A tyrosine ends the target chain and marks one edge of the binding site, which runs across a largely hydrophobic set of β-strands to a helix near the N-terminus. The target is a DeoR-like transcriptional repressor C-terminal sensor domain-containing protein from Desulfosarcina ovata, possibly a single domain of it.

Target sequence: MADASTTVLALIDILQAKTDLTIITNSVKLLNDYARAGFTLIGTGGGLRAHSFAFVGALACRTLEAYNVDLALISCKGLDRERGVMESNEPEALVKQVMVRQAKTRILLADHTKFDQIVFMRTLDYANLDYVITDREPKRAWVDFFKKEGVQLIY

Starting minibinder, 63 residues: MRRRFSERERRMLKRIMERFKGESPEFILFAGGGYIYEFLDDDFTDEVVEEFLEIFEEFLKEQ

Folding the sequences together gives this model.
């Protein structure tokens, strides 16, 4: 059995052998899990939002705006075909809008429970996404919708 | 017993990796890692990381 630090070192060795990697995140959990990785890890700073265990606010957004990245991975609280991708609060929505704006490729990670859920604030339109990754095959209406919108669905 | 990905989870990781096979290895690794972080109920354990890296190495060999 290997401890967590041994596993992290194995991941670091693989990444260092391939190329330079920079991960920019507002997630405290991700910062904690990769704190000793060999790749460059940038935290956004900002106000800590305890419910999401993540940094939000103007400083978090300004940090993200300083970088152009290849890939953004974002989550959501709800999806609706007419209302778009939604969040339960404005601070998280604003951070995610910046992440998507600064990235070449934009991927939404949403499990089946997020589909057809209307929550507080629209974060993004589907035109701002390239891919949606989910854990189960969505209803046919959603599959047809993503195809029509030019969003690739992975399940 | 060691924790293992289900066959569905292994299939999903391979599909993600295949979908992005034209991208850099770090891009592919980050996409796969994002799937694990978002969809696994458990924390990011040694067993999970070890199996993820095995799948990733297999994928790279197939390139």
């Amino acid at each position: 059995m290997a401890d967590a630090s041994t596993t992290v070192l194995a991941l670091i060795d693989i990444l260092q052998a391939k190329t330079d990697l920079t991960i920019i995140t507002n997630s405290v959990k991700l910062l904690n899990d990769y704190a000793r990785a060999g790749f460059t890890l940038i935290g956004t700073g900002g106000g800590l939002r305890a419910h999401s265990f993540a940094f939000v606010g103007a400083l978090a957004c300004r940090t993200l705006e300083a970088y152009n990245v290849d890939l953004a991975l974002i989550s959501c609280k709800g999806l609706d075909r007419e209302r778009g991708v939604m969040e339960s609060n404005e601070p998280e929505a604003l951070v995610k809008q910046v992440m998507v704006r600064q990235a070449k490729t934009r991927i939404l990670l949403a499990d089946h429970t997020k589909f057809d859920q209307i929550v507080f604030m629209r974060t993004l339109d589907y035109a701002n996404l390239d891919y949606v990754i989910t854990d189960r095959e969505p209803k046919r209406a959603w599959v047809d919708f993503f195809k029509k919108e030019g969003v690739q669905l992975i399940y | 017993m060691r924790r293992r990905f289900s066959e569905r989870e292994r299939r999903m990781l391979k599909r993600i990796m295949e979908r992005f096979k034209g991208e850099s290895p770090e891009f592919i690794l980050f996409a796969g890692g994002g799937y694990i972080y978002e969809f696994l109920d458990d924390d990011f354990t040694d067993e999970v990381v070890e199996e993820f890296l095995e799948i990733f190495e297999e994928f790279l060999k197939e390139q």

All structures and effects on binding are computed, not measured. Initially, binder helix 1 lies against target Tyr131, Ile154 and the terminal Tyr155, helix 2 crosses the strands, and helix 3 meets target Leu11 and Ile14. Each design applies script-chosen binder mutations to the template, meaning the best design so far.

Design 1, Arg19Tyr/Tyr35Phe/Glu57Ala, gives a large predicted loss. In the template, Arg19 lies against target Tyr131 and Ile154 and hydrogen-bonds to Gln152, whereas binder Tyr35 and Glu57 make little or no contact. The variant cannot be placed reliably. Replacing the flexible arginine with a rigid ring is a plausible cause.

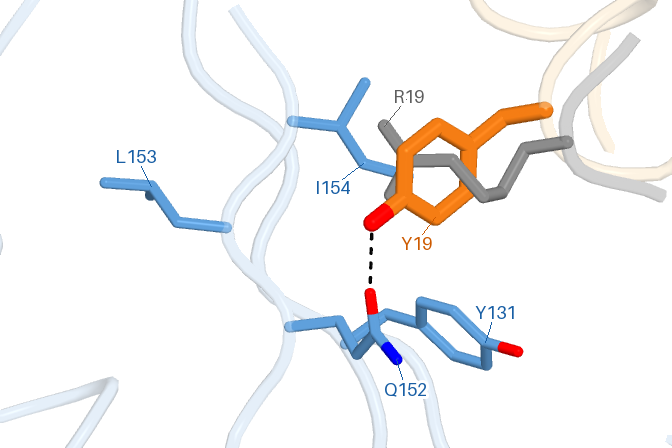
Arg19Tyr beside target Tyr131, Gln152 and Ile154, with the old side chain gray, the new one orange and target residues blue. Dashes in these pictures mark polar contacts in a single prediction; a bond that most other predictions lack is treated as absent in the text.

In design 2, Ala31Val/Val49Leu yields a predicted gain. Ala31 only grazes target Leu71 and Leu73, while Val31 rests on target Ile107. Leu49 reaches target Ala10, where Val49 has no stable partner. Either or both of the larger aliphatic side chains may fill spare room at the interface. Both enter the template.

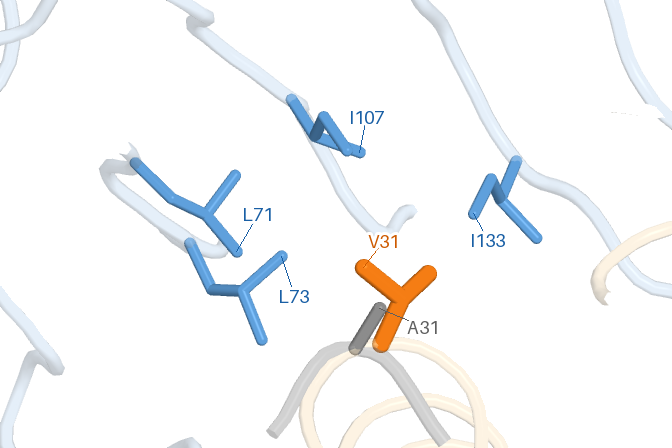
Ala31Val among target Leu71, Leu73, Ile107 and Ile133.

Design 3 carries Arg19Trp/Glu26Asp/Phe27Trp and shows a large predicted loss. Three contacting residues change together: Arg19 by target Tyr131, Glu26 by target Thr19 and Leu21, and Phe27 on target Leu71 and Thr105. No dependable binding mode emerges, so the bulky indoles and the shortened acid all remain possible causes.

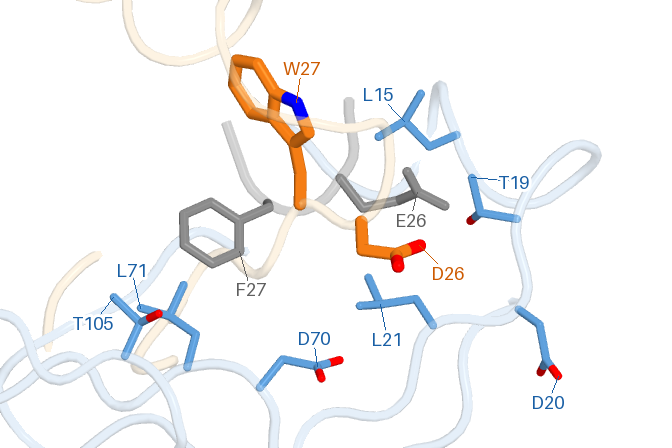
Glu26Asp/Phe27Trp overlaid on the template pose, near target Thr19, Leu21, Leu71 and Thr105.

For design 4, Arg19Lys/Tyr37Gly/Phe39Val, the result is a predicted gain. Lys19 preserves the arginine's contacts, and Gly37 gives up most of the contact with target Thr6 and Thr7. Val39 covers nearly the same patch as Phe39, including target Leu109 and Ile133 to Asp135. Binder Val31, Tyr35 and Glu38 pick up target Leu71, Ile133 and Ser75, respectively, suggesting that smaller side chains let helix 2 settle closer. All three mutations are kept.

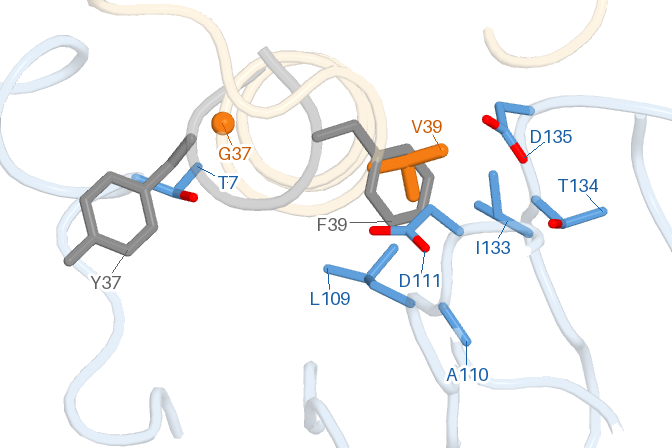
Tyr37Gly/Phe39Val with target Thr7, Leu109, Asp111, Ile133 and Asp135.

Tyr35Arg/Leu53Glu, design 5, produces a large predicted loss. Template residues Tyr35 and Leu53 cover target Ile133 and Ile14, respectively, and the variant has no well-defined placement. Both mutations would bring a charge against an isoleucine, which probably costs hydration without offering a polar partner.

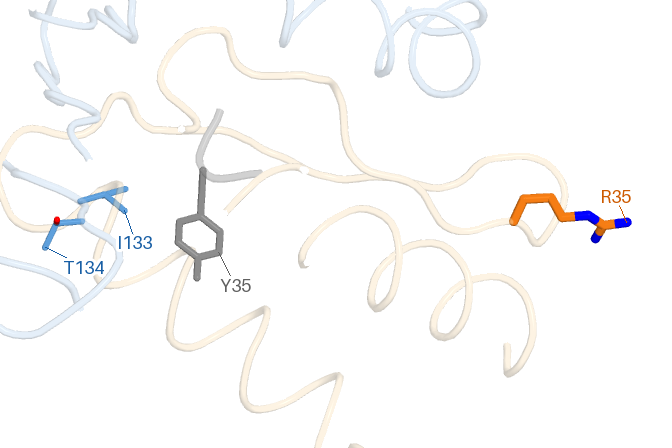
Tyr35Arg superimposed on the template pose beside target Ile133 and Thr134.

Design 6, Phe30Leu/Gly33Glu, brings a predicted gain. Phe30 contacts target Ala2, Val8, Leu71 and Leu73, whereas Leu30 only skims the surface. Glu33 adds a hydrogen bond to target Tyr34. Elsewhere, binder Glu26 gains contact with target Leu21, and Leu49 loses target Ile14. The new bond, or replacing a glycine within a helix, may outweigh the reduced packing. This design becomes the template.

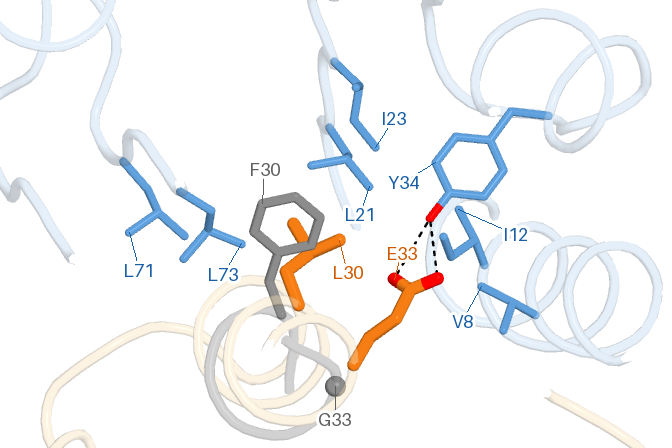
Phe30Leu/Gly33Glu with target Val8, Tyr34, Leu71 and Leu73.

With Met12Val/Glu26Ala, design 7 registers a large predicted loss. The mutations shorten Met12, which lies on target Ile154 and Tyr155, and Glu26, which touches target Leu21. The modelled complex is too uncertain to show which truncation matters.

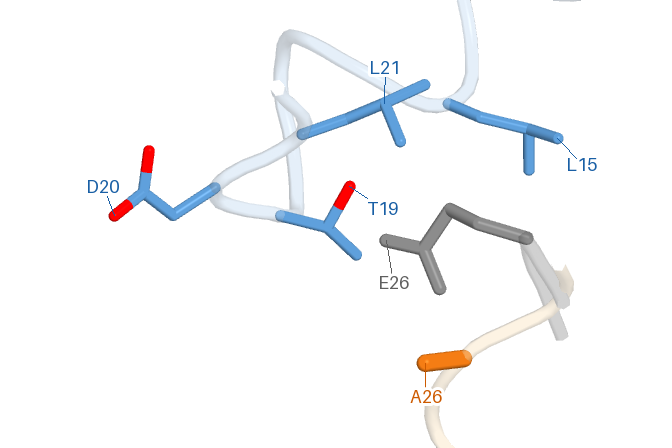
Glu26Ala laid onto the template pose near target Leu15, Thr19 and Leu21.

Design 8, Lys19Ala/Asp46Glu/Leu49Gln, leaves predicted binding essentially unchanged. Ala19 loses target Tyr131 and Gln152, and Glu46 lacks the hydrogen bond from Asp46 to target Thr7. Gln49 trades packing against target Thr7 and Leu11 for a hydrogen bond to Asp13, while binder Glu33 gains target Leu11. The changes may offset one another, and the template is retained.

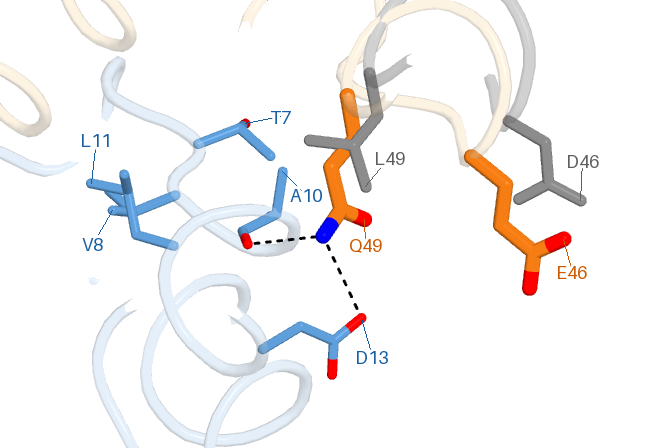
Asp46Glu/Leu49Gln with target Thr7, Leu11 and Asp13.

In design 9, Met12Val/Tyr35Phe/Phe56Tyr gives a predicted gain. Val12 keeps target Tyr155 but releases Ile154, Phe35 stays on target Ile133, and position 56 remains without a stable contact. Binder Val39 adds target Ala110 as Glu26 leaves target Leu21. Removing a hydroxyl beside an isoleucine may help. All three mutations are carried forward, and the tolerance of Val12 here points toward Glu26Ala as the problem in design 7.

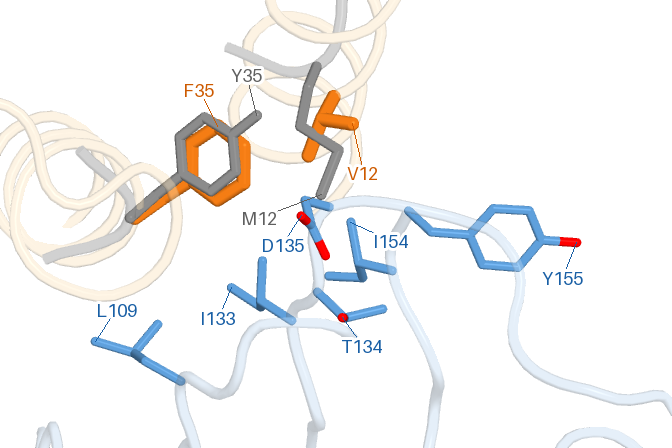
Met12Val/Tyr35Phe with target Ile133, Ile154 and Tyr155.

Design 10 introduces Ser6Thr/Glu50Ala/Phe59Trp and is predicted to be neutral. None of these positions engages the target consistently before or after mutation, which probably accounts for the result. The template stays.

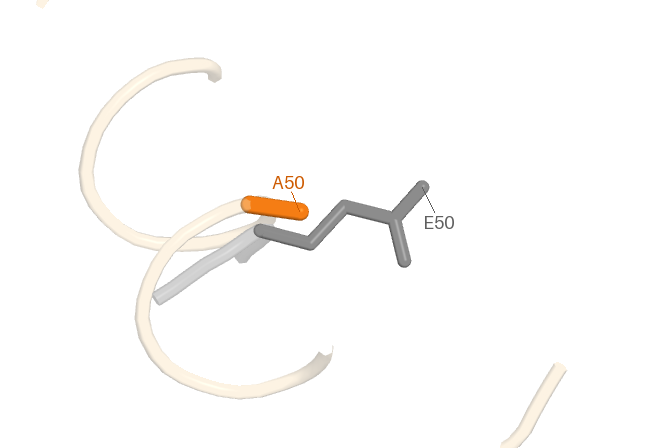
Glu50Ala, with no target residue near enough to be drawn.

Gly22Asp/Phe44Leu, design 11, makes no appreciable difference to the prediction. Position 22 has no stable target contact in either form. Leu44 loses the contacts of Phe44 with target Ala10 and Leu11, and binder Glu26 stops packing against target Lys18. These packing contacts therefore appear dispensable here, though the mutations are not adopted.

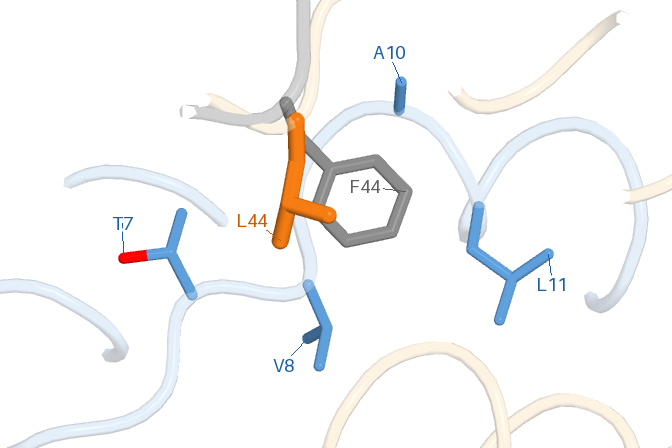
Phe44Leu near target Thr7, Val8, Ala10 and Leu11.

Design 12, Phe20Met/Glu26Leu/Phe52Asn, incurs a large predicted loss. In the template, Phe20 sits among target Ile107, Tyr131 and Ile154, Glu26 forms a salt bridge with target Lys18, and Phe52 brushes target Leu11. The variant finds no reliable orientation. Losing the Phe20 ring or the charge pair could be responsible, as could an effect of polar Asn52 on the binder's fold.

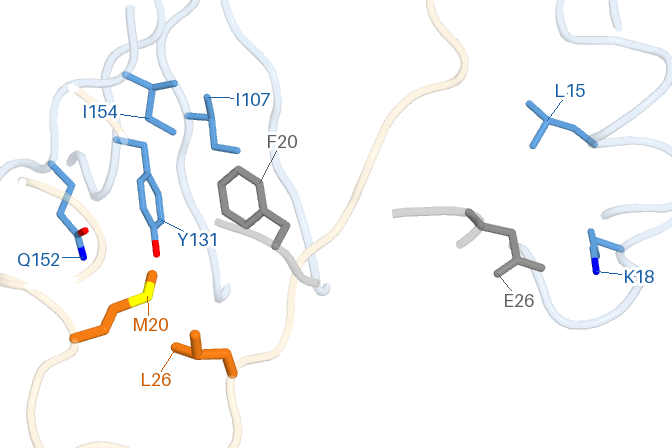
Phe20Met/Glu26Leu overlaid on the template pose, with target Lys18, Ile107, Tyr131 and Ile154.

For design 13, Lys19Glu/Phe35Tyr/Val39Phe, the outcome is a large predicted loss. Glu19 hydrogen-bonds to target Tyr131 instead of Gln152, while Tyr35 and Phe39 keep most of the contacts at their positions. However, the binder shifts and its Glu38 loses target Ser75. That contact appears alongside Val39 in design 4, so restored bulk at position 39 may unseat helix 2, although the other mutations cannot be excluded.

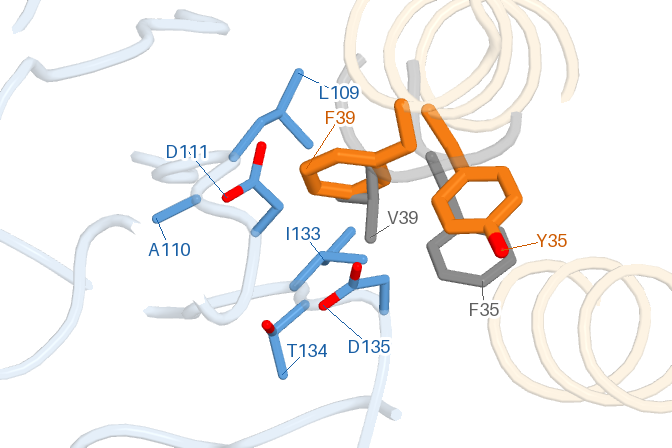
Phe35Tyr/Val39Phe with target Leu109, Ala110, Asp111 and Ile133.

In design 14, Leu30Lys/Leu49Phe/Phe52Trp gives neither a predicted gain nor a loss. Lys30 replaces glancing hydrophobic contacts with a hydrogen bond to target Tyr34. Phe49 retains target Ala10 and Leu11 and adds Ile14, while Trp52 has no lasting contact. The added interactions bring no evident net benefit, and the template is unchanged.

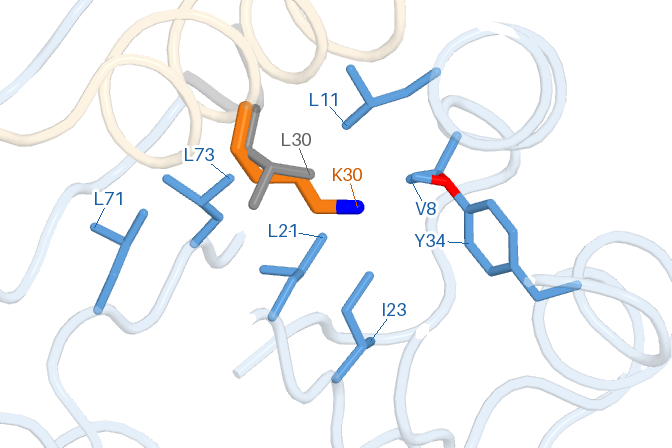
Leu30Lys among target Leu21, Ile23, Tyr34, Leu71 and Leu73.

Design 15 alters the same positions with Leu30Arg/Leu49Ile/Phe52His and shows a large predicted loss. Template Leu30 lies near target Leu15, Leu21, Leu71 and Leu73, with binder Leu49 and Phe52 by target Leu11. The variant's contacts cannot be assigned. Since Lys30 is tolerated, positive charge alone is an unlikely cause. The broad guanidinium group, β-branching at 49 or histidine at 52 might each contribute.

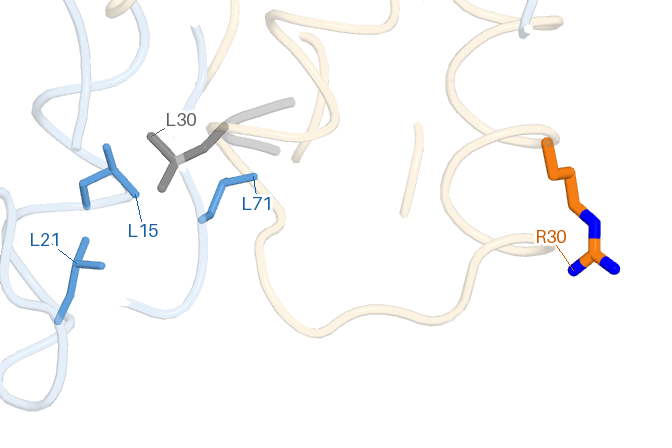
Leu30Arg placed on the template pose beside target Leu15, Leu21 and Leu71.

Arg15Glu/Leu40Tyr/Phe52Met, design 16, leads to a large predicted loss. Glu15 loses the arginine's hydrogen bond to the backbone of target Tyr155, although binder Arg11 forms one instead. Tyr40 and Met52 lack stable contacts. Binder Val39 loses target Leu109 and Ala110, and Glu38 leaves target Ser75 and lies near the like-charged Asp111. An acid at 15 may be repelled by the target's terminal carboxylate, with poorer seating of helix 2 adding to the cost.

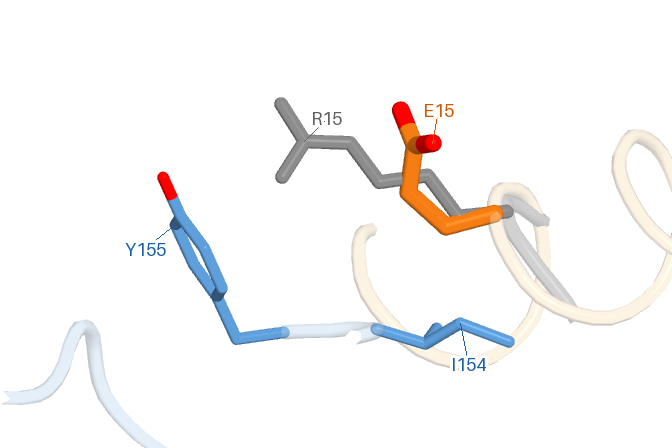
Arg15Glu beside target Ile154 and Tyr155.

Design 17, Phe27Leu/Glu33Phe/Phe44Leu, results in a predicted loss. Leu27 gives up target Thr105 and scarcely reaches Leu71. Phe33 meets target Leu11 and Leu15 but cannot make the hydrogen bond that Glu33 now forms with the backbone of target Val8. Leu44 again leaves target Ala10 and Leu11. Because design 11 tolerates that mutation, positions 27 and 33 are the likelier sources.

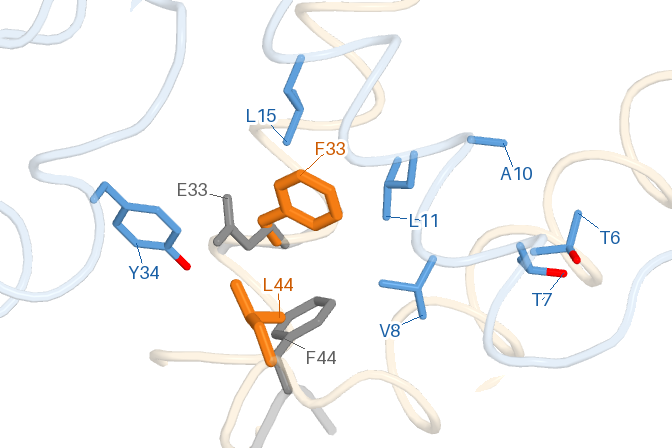
Glu33Phe/Phe44Leu with target Val8, Ala10, Leu11, Leu15 and Tyr34.

With Glu26Tyr/Phe35Leu/Phe44Val, design 18 gives a large predicted loss. It removes the acid paired with target Lys18, the ring on target Ile133 and the ring on target Ala10 and Leu11. No trustworthy complex is obtained. The result fits a preference for Glu26, but does not isolate it.

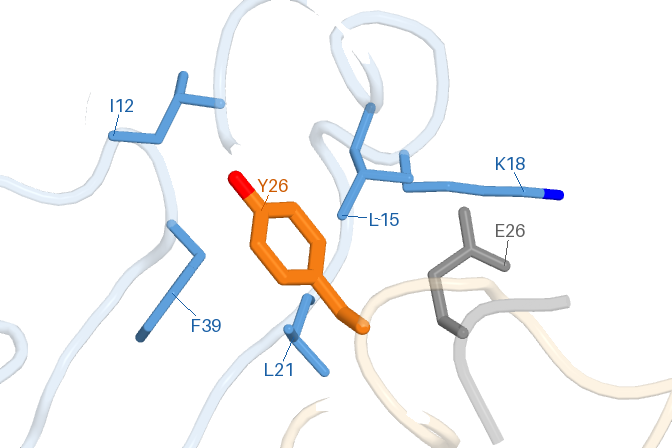
Glu26Tyr near target Ile12, Leu15, Lys18 and Leu21.

In design 19, Phe20Tyr/Leu40Phe/Leu49Ile produces a large predicted loss. Template Phe20 lies among target Ile107, Tyr131 and Ile154, where an added hydroxyl may be hard to bury. Leu40 only grazes target Asp135, and Leu49 covers target Ala10 and Leu11. The variant's placement is unresolved, and Ile49, shared with design 15, is another possible cause.

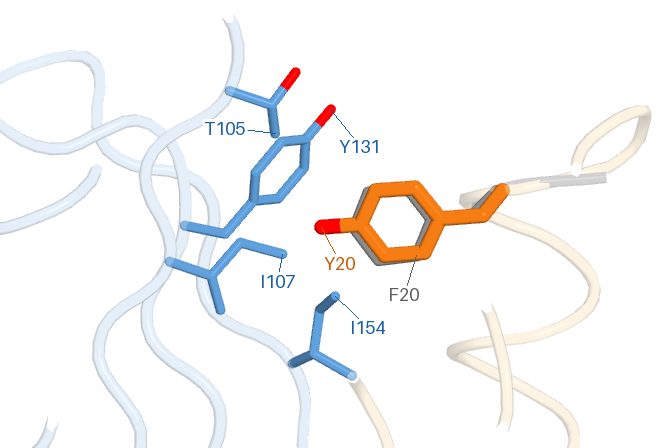
Phe20Tyr superimposed on the template pose, with target Thr105, Ile107, Tyr131 and Ile154.

The best design overall is design 9, which has a confidently modelled interface and a large predicted gain over the start. It carries Met12Val/Arg19Lys/Phe30Leu/Ala31Val/Gly33Glu/Tyr35Phe/Tyr37Gly/Phe39Val/Val49Leu/Phe56Tyr.

Final sequence: MRRRFSERERRVLKRIMEKFKGESPEFILLVGEGFIGEVLDDDFTDEVLEEFLEIYEEFLKEQ

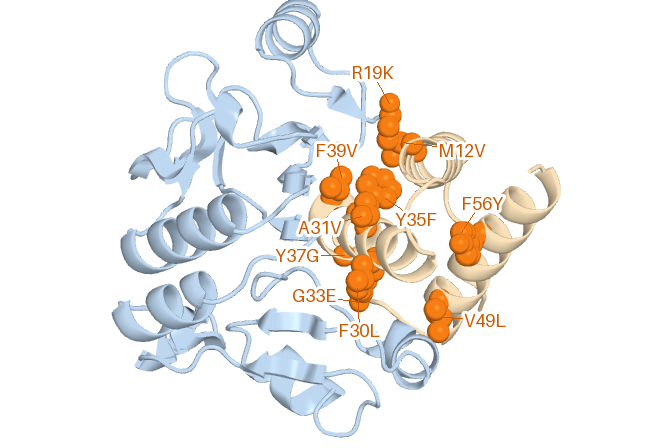
The final complex, with the target pale blue, the binder pale orange and side chains that differ from the start as orange spheres.

The predictions favor a binder that covers the target's strands with hydrophobic side chains of matched size, although grouped mutations make each assignment an inference. Phenylalanine suits binder position 20 against target Ile107, Tyr131 and Ile154, position 27 against Leu71 and Thr105, and position 35 against Ile133. Compact valines suit position 31, by target Leu71 and Ile107, and position 39, by target Leu109 to Asp111. Leucines at 49 and 53 cover the target's N-terminal helix, with glutamine or phenylalanine also tolerated at 49.

Around this core, the favored polar residues are Arg15 at the backbone of target Tyr155, Glu26 near target Lys18, and Glu33 within hydrogen-bonding reach of target Val8 or Tyr34. Lysine fits position 19 but appears replaceable by alanine, and changes confined to positions 6, 50 and 59 offer no predicted benefit. The predictions argue against combinations that replace Phe20 or Glu26, put an acid at 15 or 19 or an aromatic ring at 19, restore bulk at 39, introduce isoleucine at 49, or place charges at 35 and 53 against the target's isoleucines.